# Side-chain changes in a minibinder against a CHRD domain-containing protein

The target is a CHRD domain-containing protein from an unclassified Novosphingobium.

Target sequence: MRKIIPTLAAAAFVLIAPHAQAKPVTLTAALTGPAETGGGDADGTGGFKAEADDETGDFCFTLWAENTTKPTMAHVHEGAAGADGKPVATLEVTGKDSDSCIAMEPELVKKIIAAPQDYYVNVHTVDFPKGAVRGQLEVK

Starting binder sequence: QREFKTLKEKTEEIFEKNLKQQQEVGKIYKKAENKEEYKEPYKDFLETFKEYLELYEEFLEKQ

Co-folded model of the target and the binder:
């Protein structure tokens, strides 16, 4: 990842009034250590569930990891299974019983929903600073 | 007294800052009655995200 081109499409968010038929899309991932391309936490597991609105960019999620050491960072990344790509969002590791909400660019949400297998969620931990557990996104 | 911070500590601090800004932008977006309230916090978030990604790449290289 040599370049980050942040989009100022936030102005587009503010200009577009919501329409009556918007329905959030559910995204999930099952995170495992072996899914990390360079090797992850072999016993580590985790889960991710989000409600994503591709018109507003609203993105509310739960993210947890188990059988790992302390989480340090987490992201949504571009990348198909077996490939690494750049982070496109930072995530809180909320635990199973809590939510976090962020705003994503609506165009990014649309890309994720159109091809969820090209995106993954991962969690870094103290013991696995390059990544402990990873899972590709699925639309449910 | 000055603090000396490792690359790992700097990267994780900017991660936390970026995470909080991302959450704040989401709250402002949901509440904003006009776009001007949103623009400056969003610009700050993007600048922090760019800084974070540079540090993150360096962090990965040194692992």
């Amino acid at each position: 990842m040599r370049k980050i081109i942040p989009t100022l499409a936030a102005a587009a968010f503010v200009l577009i009034a919501p329409h009556a038929q918007a329905k959030p899309v559910t995204l999930t991932a099952a995170l495992t250590g072996p899914a990390e391309t360079g090797g992850g936490d072999a016993d580590g597991t985790g889960g991710f569930k989000a409600e994503a609105d591709d018109e507003t960019g609203d993105f509310c999620f739960t993210l947890w990891a188990e059988n790992t050491t302390k989480p340090t960072m987490a992201h949504v990344h571009e990348g198909a299974a077996g490939a690494d790509g750049k982070p496109v969002a930072t995530l809180e590791v909320t635990g199973k019983d809590s939510d976090s909400c962020i705003a994503m660019e609506p165009e990014l949400v649309k890309k994720i929903i159109a091809a969820p297998q090209d995106y993954y969620v991962n969690v870094h931990t103290v013991d696995f600073p390059k990544g402990a557990v990873r899972g590709q996104l699925e639309v449910k | 007294q000055r603090e000396f911070k490792t690359l790992k500590e700097k990267t994780e601090e900017i991660f936390e800052k970026n995470l909080k800004q991302q959450q704040e932008v989401g709250k402002i977006y949901k509440k904003a009655e006009n776009k001007e309230e949103y623009k400056e916090p969003y610009k700050d978030f993007l600048e922090t995200f760019k800084e974070y990604l540079e540090l993150y790449e360096e962090f990965l290289e040194k692992q």

All structures and effects on binding described here are computed predictions, not laboratory measurements.

## L19V

Compared with the starting design, the first incumbent, the binder carrying L19V shows a large loss of predicted affinity. L19, on binder helix 1, lies against target L91 and E92, and the mutant cannot be placed reliably on the target. The shorter valine may give up packing that this sequence needs.

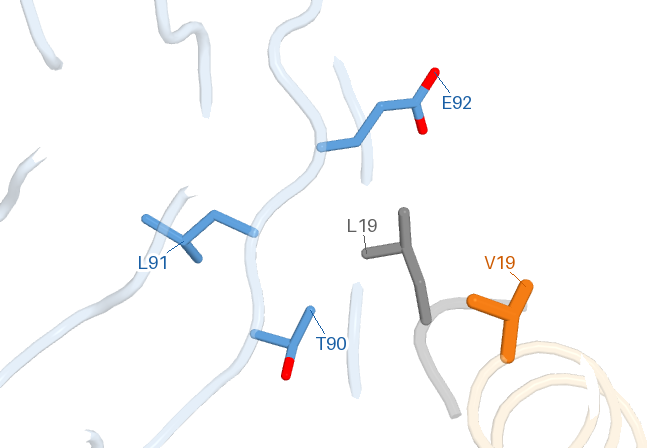
L19V near target T90, L91 and E92, with the old side chain gray, the new one orange and target residues blue. These views use one predicted model apiece and draw its polar contacts as dashes; the description keeps to bonds found in a majority of the models.

## F49N

The F49N mutant is predicted to bind far less avidly than the incumbent. F49, on binder helix 2, covers target V88, whereas asparagine yields no dependable binding mode. A small polar amide is probably a poor partner for that hydrophobic side chain.

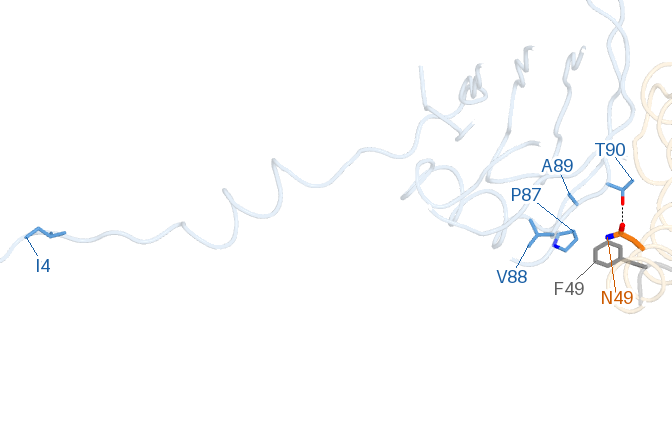
F49N beside target P87, V88, A89 and T90.

## Y38W

Modeling suggests that Y38W greatly loosens binding versus the incumbent. Y38, on binder helix 2, has no consistent target contact, yet tryptophan leaves the binder's position uncertain. The contacts do not explain this loss.

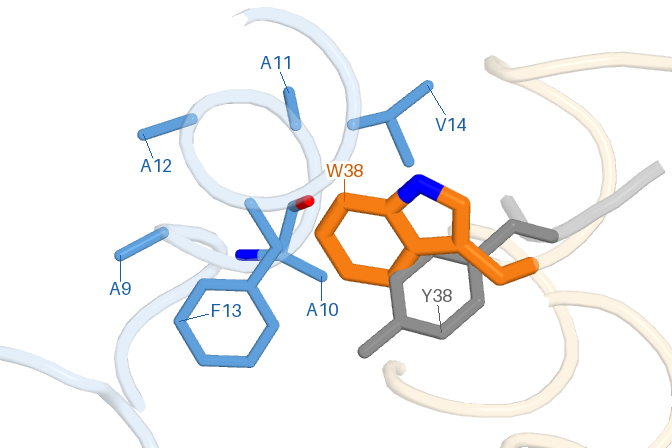
Y38W superimposed on the earlier pose, near target residues A9 through V14.

## K8E+L19V

For the binder carrying K8E+L19V, predicted association is favored over the incumbent, and both changes are carried forward. On binder helix 1, neither K8 nor E8 steadily engages the target, and V19 only grazes target T90, L91 and E92. Binder Y56 also loses its hydrogen bond to target H124, so the contacts do not account for the gain.

Since L19V alone fares badly, K8E makes the difference when valine is present, perhaps by altering the charge balance along the helix. K8E is not tested by itself.

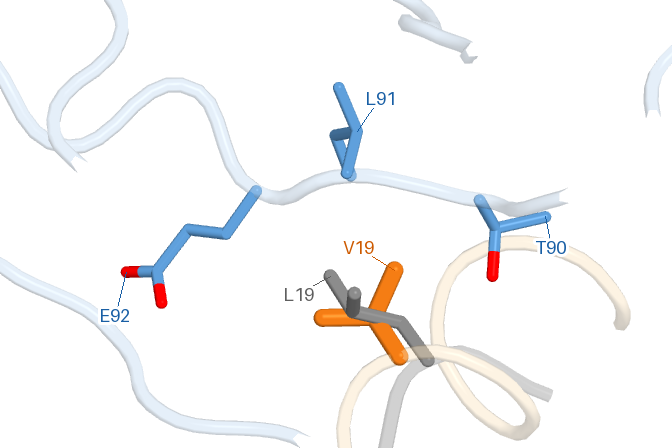
The L19V change of K8E+L19V, with target T90, L91 and E92.

## T11V

With T11V, the binder is expected to hold the target much less firmly than the incumbent does. T11, on binder helix 1, makes only marginal contact with target M73, and the mutant has no well-defined placement. Valine swaps a hydroxyl for a methyl, but so light a contact hardly explains the loss.

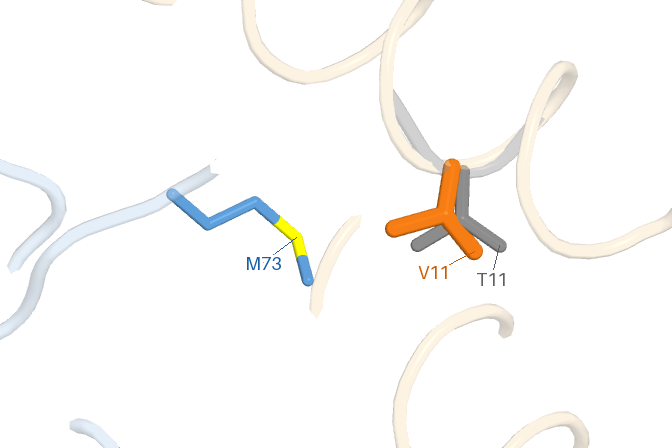
T11V overlaid on the earlier pose, beside target M73.

## L53Y

Relative to the incumbent, the binder carrying L53Y shows a steep drop in computed affinity. L53, on binder helix 2, rests on target P87, and no convincing complex emerges with tyrosine. The longer, rigid ring may not fit against this target loop.

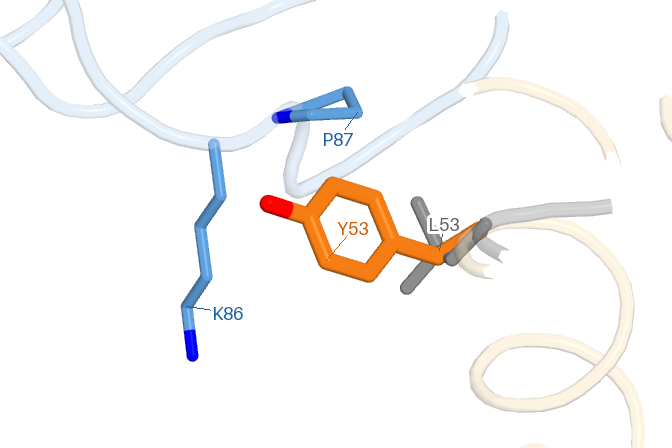
L53Y next to target K86 and P87.

## F15V

The F15V mutant is predicted to bind much less avidly than the incumbent. From binder helix 1, F15 spans target M73, A74 and T90. Valine is probably too small to cover this patch, and the mutant's binding mode is unresolved.

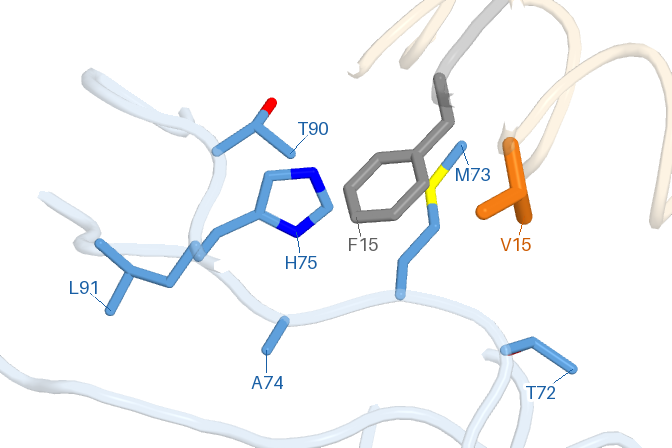
F15V among target residues including M73, A74 and T90.

## Y29K

The modeled complex suggests that Y29K tightens binding versus the incumbent, and the change joins K8E+L19V. On binder helix 1, lysine keeps the hydrogen bond that tyrosine makes to the backbone of target T56, but gives up the packing against that residue. Its positive charge may suit the neighborhood of acidic target D58, although no salt bridge is evident at this stage.

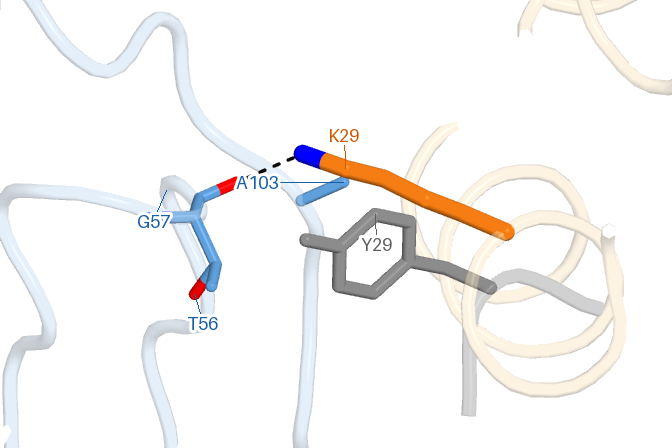
Y29K with target T56, G57 and A103.

## Q22D

For the binder carrying Q22D, predicted association is strongly disfavored relative to the incumbent. Q22, on binder helix 1, hydrogen-bonds to both the backbone and side chain of target T90 and lies against target I102. The mutant lacks a reliable pose, plausibly because aspartate is shorter and cannot donate hydrogen bonds as the amide does.

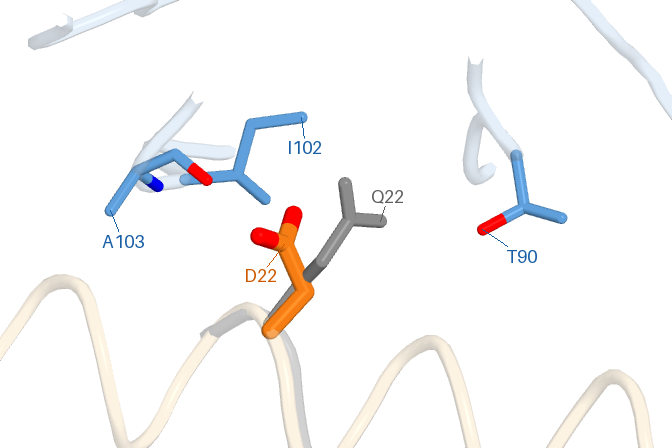
Q22D superimposed on the earlier pose, with target T90, I102 and A103.

## L60D

With L60D, the binder is expected to grip the target far less firmly than the incumbent does. L60, late in binder helix 2, leans on target K130. Aspartate could in principle pair with that lysine, but no credible complex results. The contact probably relies on the lysine's hydrocarbon stem more than its charge.

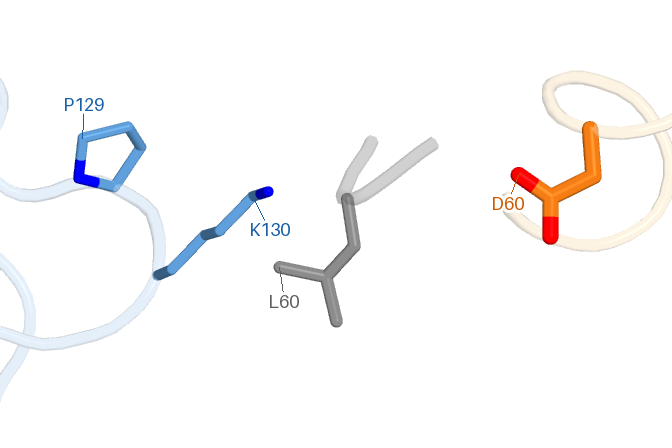
L60D overlaid on the earlier pose, near target P129 and K130.

## E12S+F49Q

Compared with the incumbent, the binder carrying E12S+F49Q shows a large loss of predicted affinity. In the incumbent, binder E12 meets target T72, and binder F49 covers target V88, A89 and T90. The mutant cannot be positioned with confidence. Losing the aromatic ring is a plausible cause, given F49N, but the effects of the two changes are not separated.

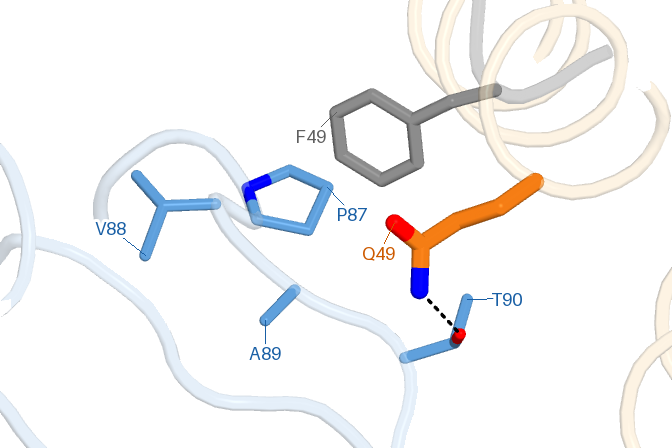
The F49Q change of E12S+F49Q, with target P87, V88, A89 and T90.

## E12I

The E12I mutant is predicted to bind more avidly than the incumbent and replaces it. On binder helix 1, glutamate contacts only target T72, while isoleucine lies against both T72 and M73. A branched hydrocarbon probably suits the threonine methyl and the methionine better than a carboxylate, extending the nonpolar patch formed by binder F15.

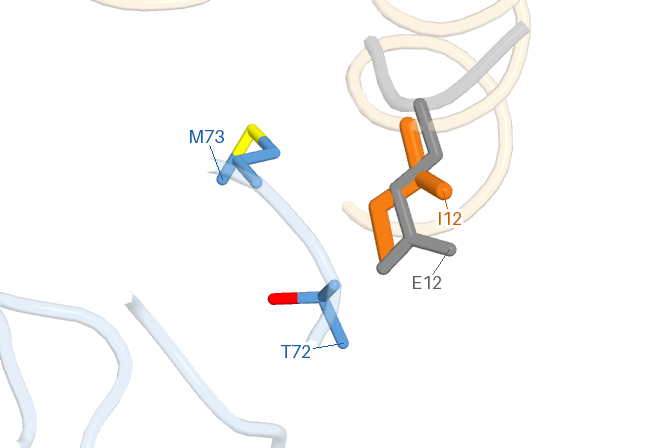
E12I beside target T72 and M73.

## V25G

Modeling suggests that V25G sharply weakens binding versus the incumbent. V25, on binder helix 1, only brushes target A103, yet glycine leaves the complex poorly defined. Glycine's flexibility may destabilize the helix that presents binder Q22 and K29.

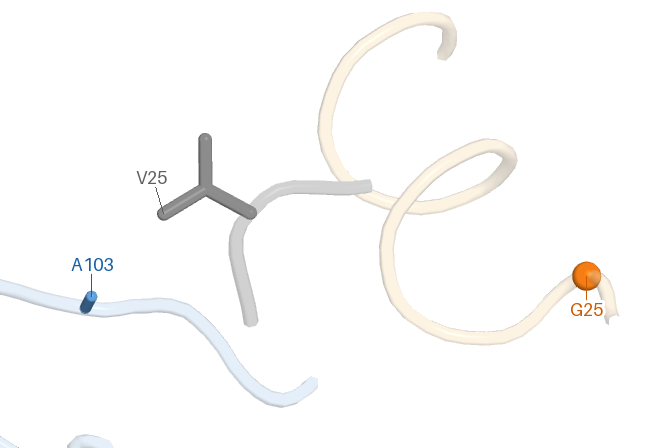
V25G superimposed on the earlier pose, next to target A103.

## K30R

For the binder carrying K30R, predicted association is on par with the incumbent, which is retained. K30, on binder helix 1, forms a salt bridge with target D58 in the starting design but by now has no stable partner. Arginine just reaches target D58 and C101, apparently too lightly to matter.

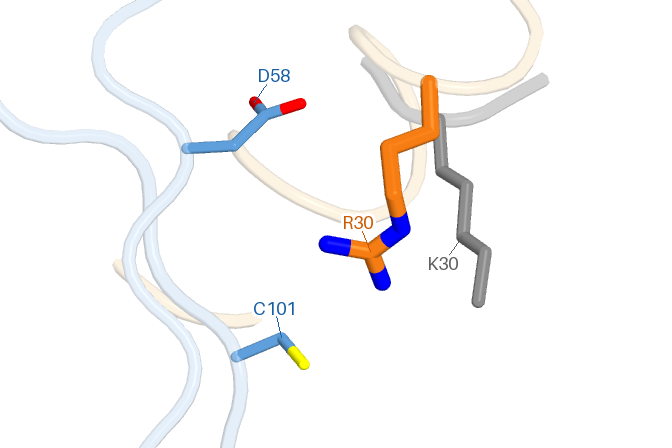
K30R near target D58 and C101.

## F4G

With F4G, the binder is expected to hold the target about as firmly as the incumbent does, and the change is not kept. Position 4 lies in a loop near the binder's N terminus. Neither residue makes lasting contact with the target, consistent with a position outside the interface.

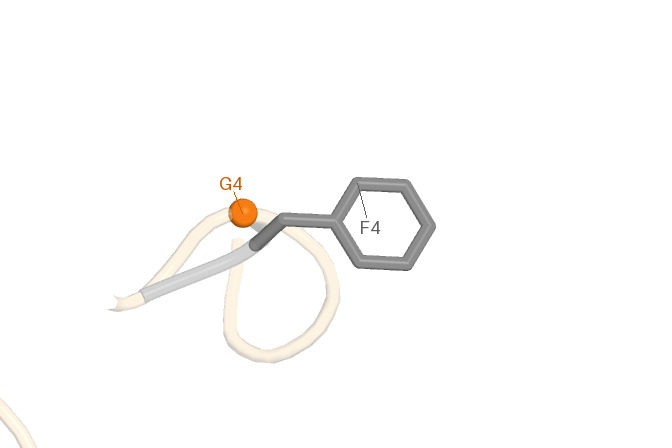
F4G, with no target residue close enough to be drawn.

## V25I+K29N

Against the incumbent, the binder carrying V25I+K29N shows a large loss of computed affinity. Binder K29 by now forms a salt bridge with target D58. N29 replaces this with a hydrogen bond and keeps the bond to the backbone of target T56, while both new side chains pack against target A103. Elsewhere, binder T11 and K30 gain contacts with target M73 and C101, respectively, and binder F49 loses target A89.

The added packing may not make up for the lost charge pair, or the bulkier I25 may shift the binder. Neither change is tested alone.

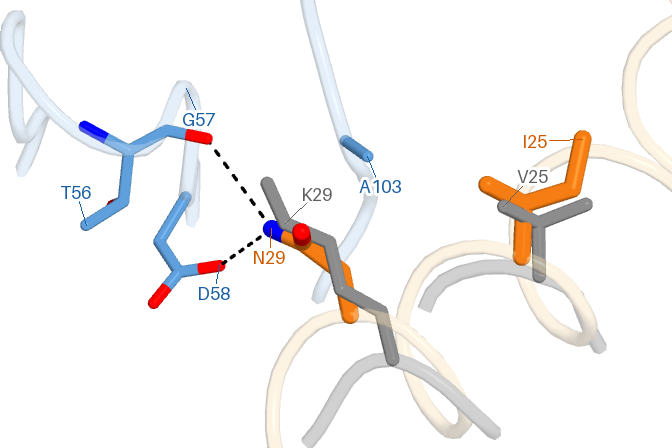
V25I+K29N with target T56, G57, D58 and A103.

## T11V on the K8E+E12I+L19V+Y29K background

This T11V mutant is predicted to bind about as well as the incumbent, so threonine stays. Binder V11 settles against target M73, which T11 only skims, without evident benefit. The same change is strongly disfavored before Y29K and E12I are added, so its cost appears to depend on the surrounding sequence.

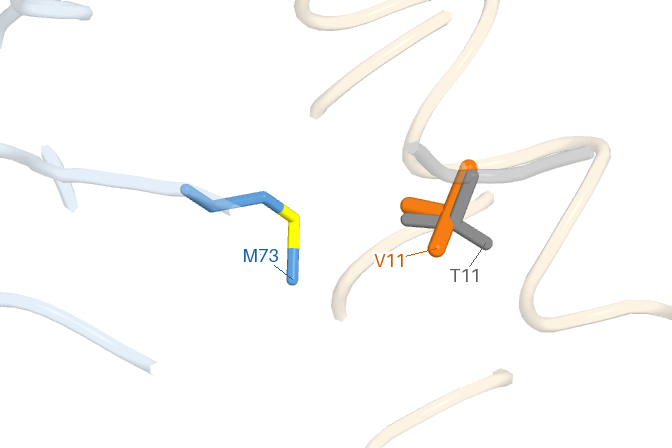
T11V beside target M73.

## The K8E+E12I+L19V+Y29K design

The best design carries K8E+E12I+L19V+Y29K. It is predicted to bind far better than the starting design, and its interface is modeled with confidence.

Final binder sequence: QREFKTLEEKTIEIFEKNVKQQQEVGKIKKKAENKEEYKEPYKDFLETFKEYLELYEEFLEKQ

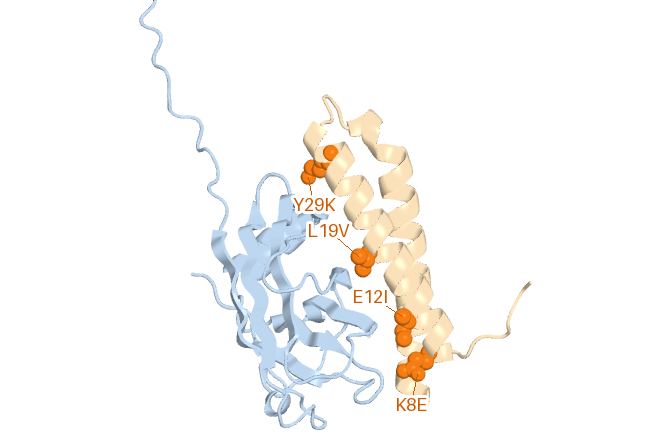
The whole final complex, with the target pale blue, the binder pale orange and the side chains changed from the start as orange spheres.

The predictions favor a binder that covers the target's nonpolar patches with well-fitted side chains. These are aromatic rings at binder position 15, over target M73, A74 and T90, and at 49, over target V88 to T90. Isoleucine at 12 suits target T72 and M73, and leucines at 53 and 60 suit target P87 and K130. Binder Y52, Y56 and F59 also surround target M73, although no mutant tests them.

Among polar contacts, the predictions favor glutamine at binder position 22 for target T90 and lysine at 29 for target T56 and D58. Binder N18, Q23 and Y42 add hydrogen bonds whose importance is untested. Valine at binder position 19 is favored only in company with E8.

On the binder, the models argue against polar residues at 49, aspartate at 22 or 60, a small side chain at 15, glycine at 25, and added bulk at 38 or 53. Extra contacts alone do not ensure stronger predicted binding, and a change disfavored in one sequence can be tolerated in another.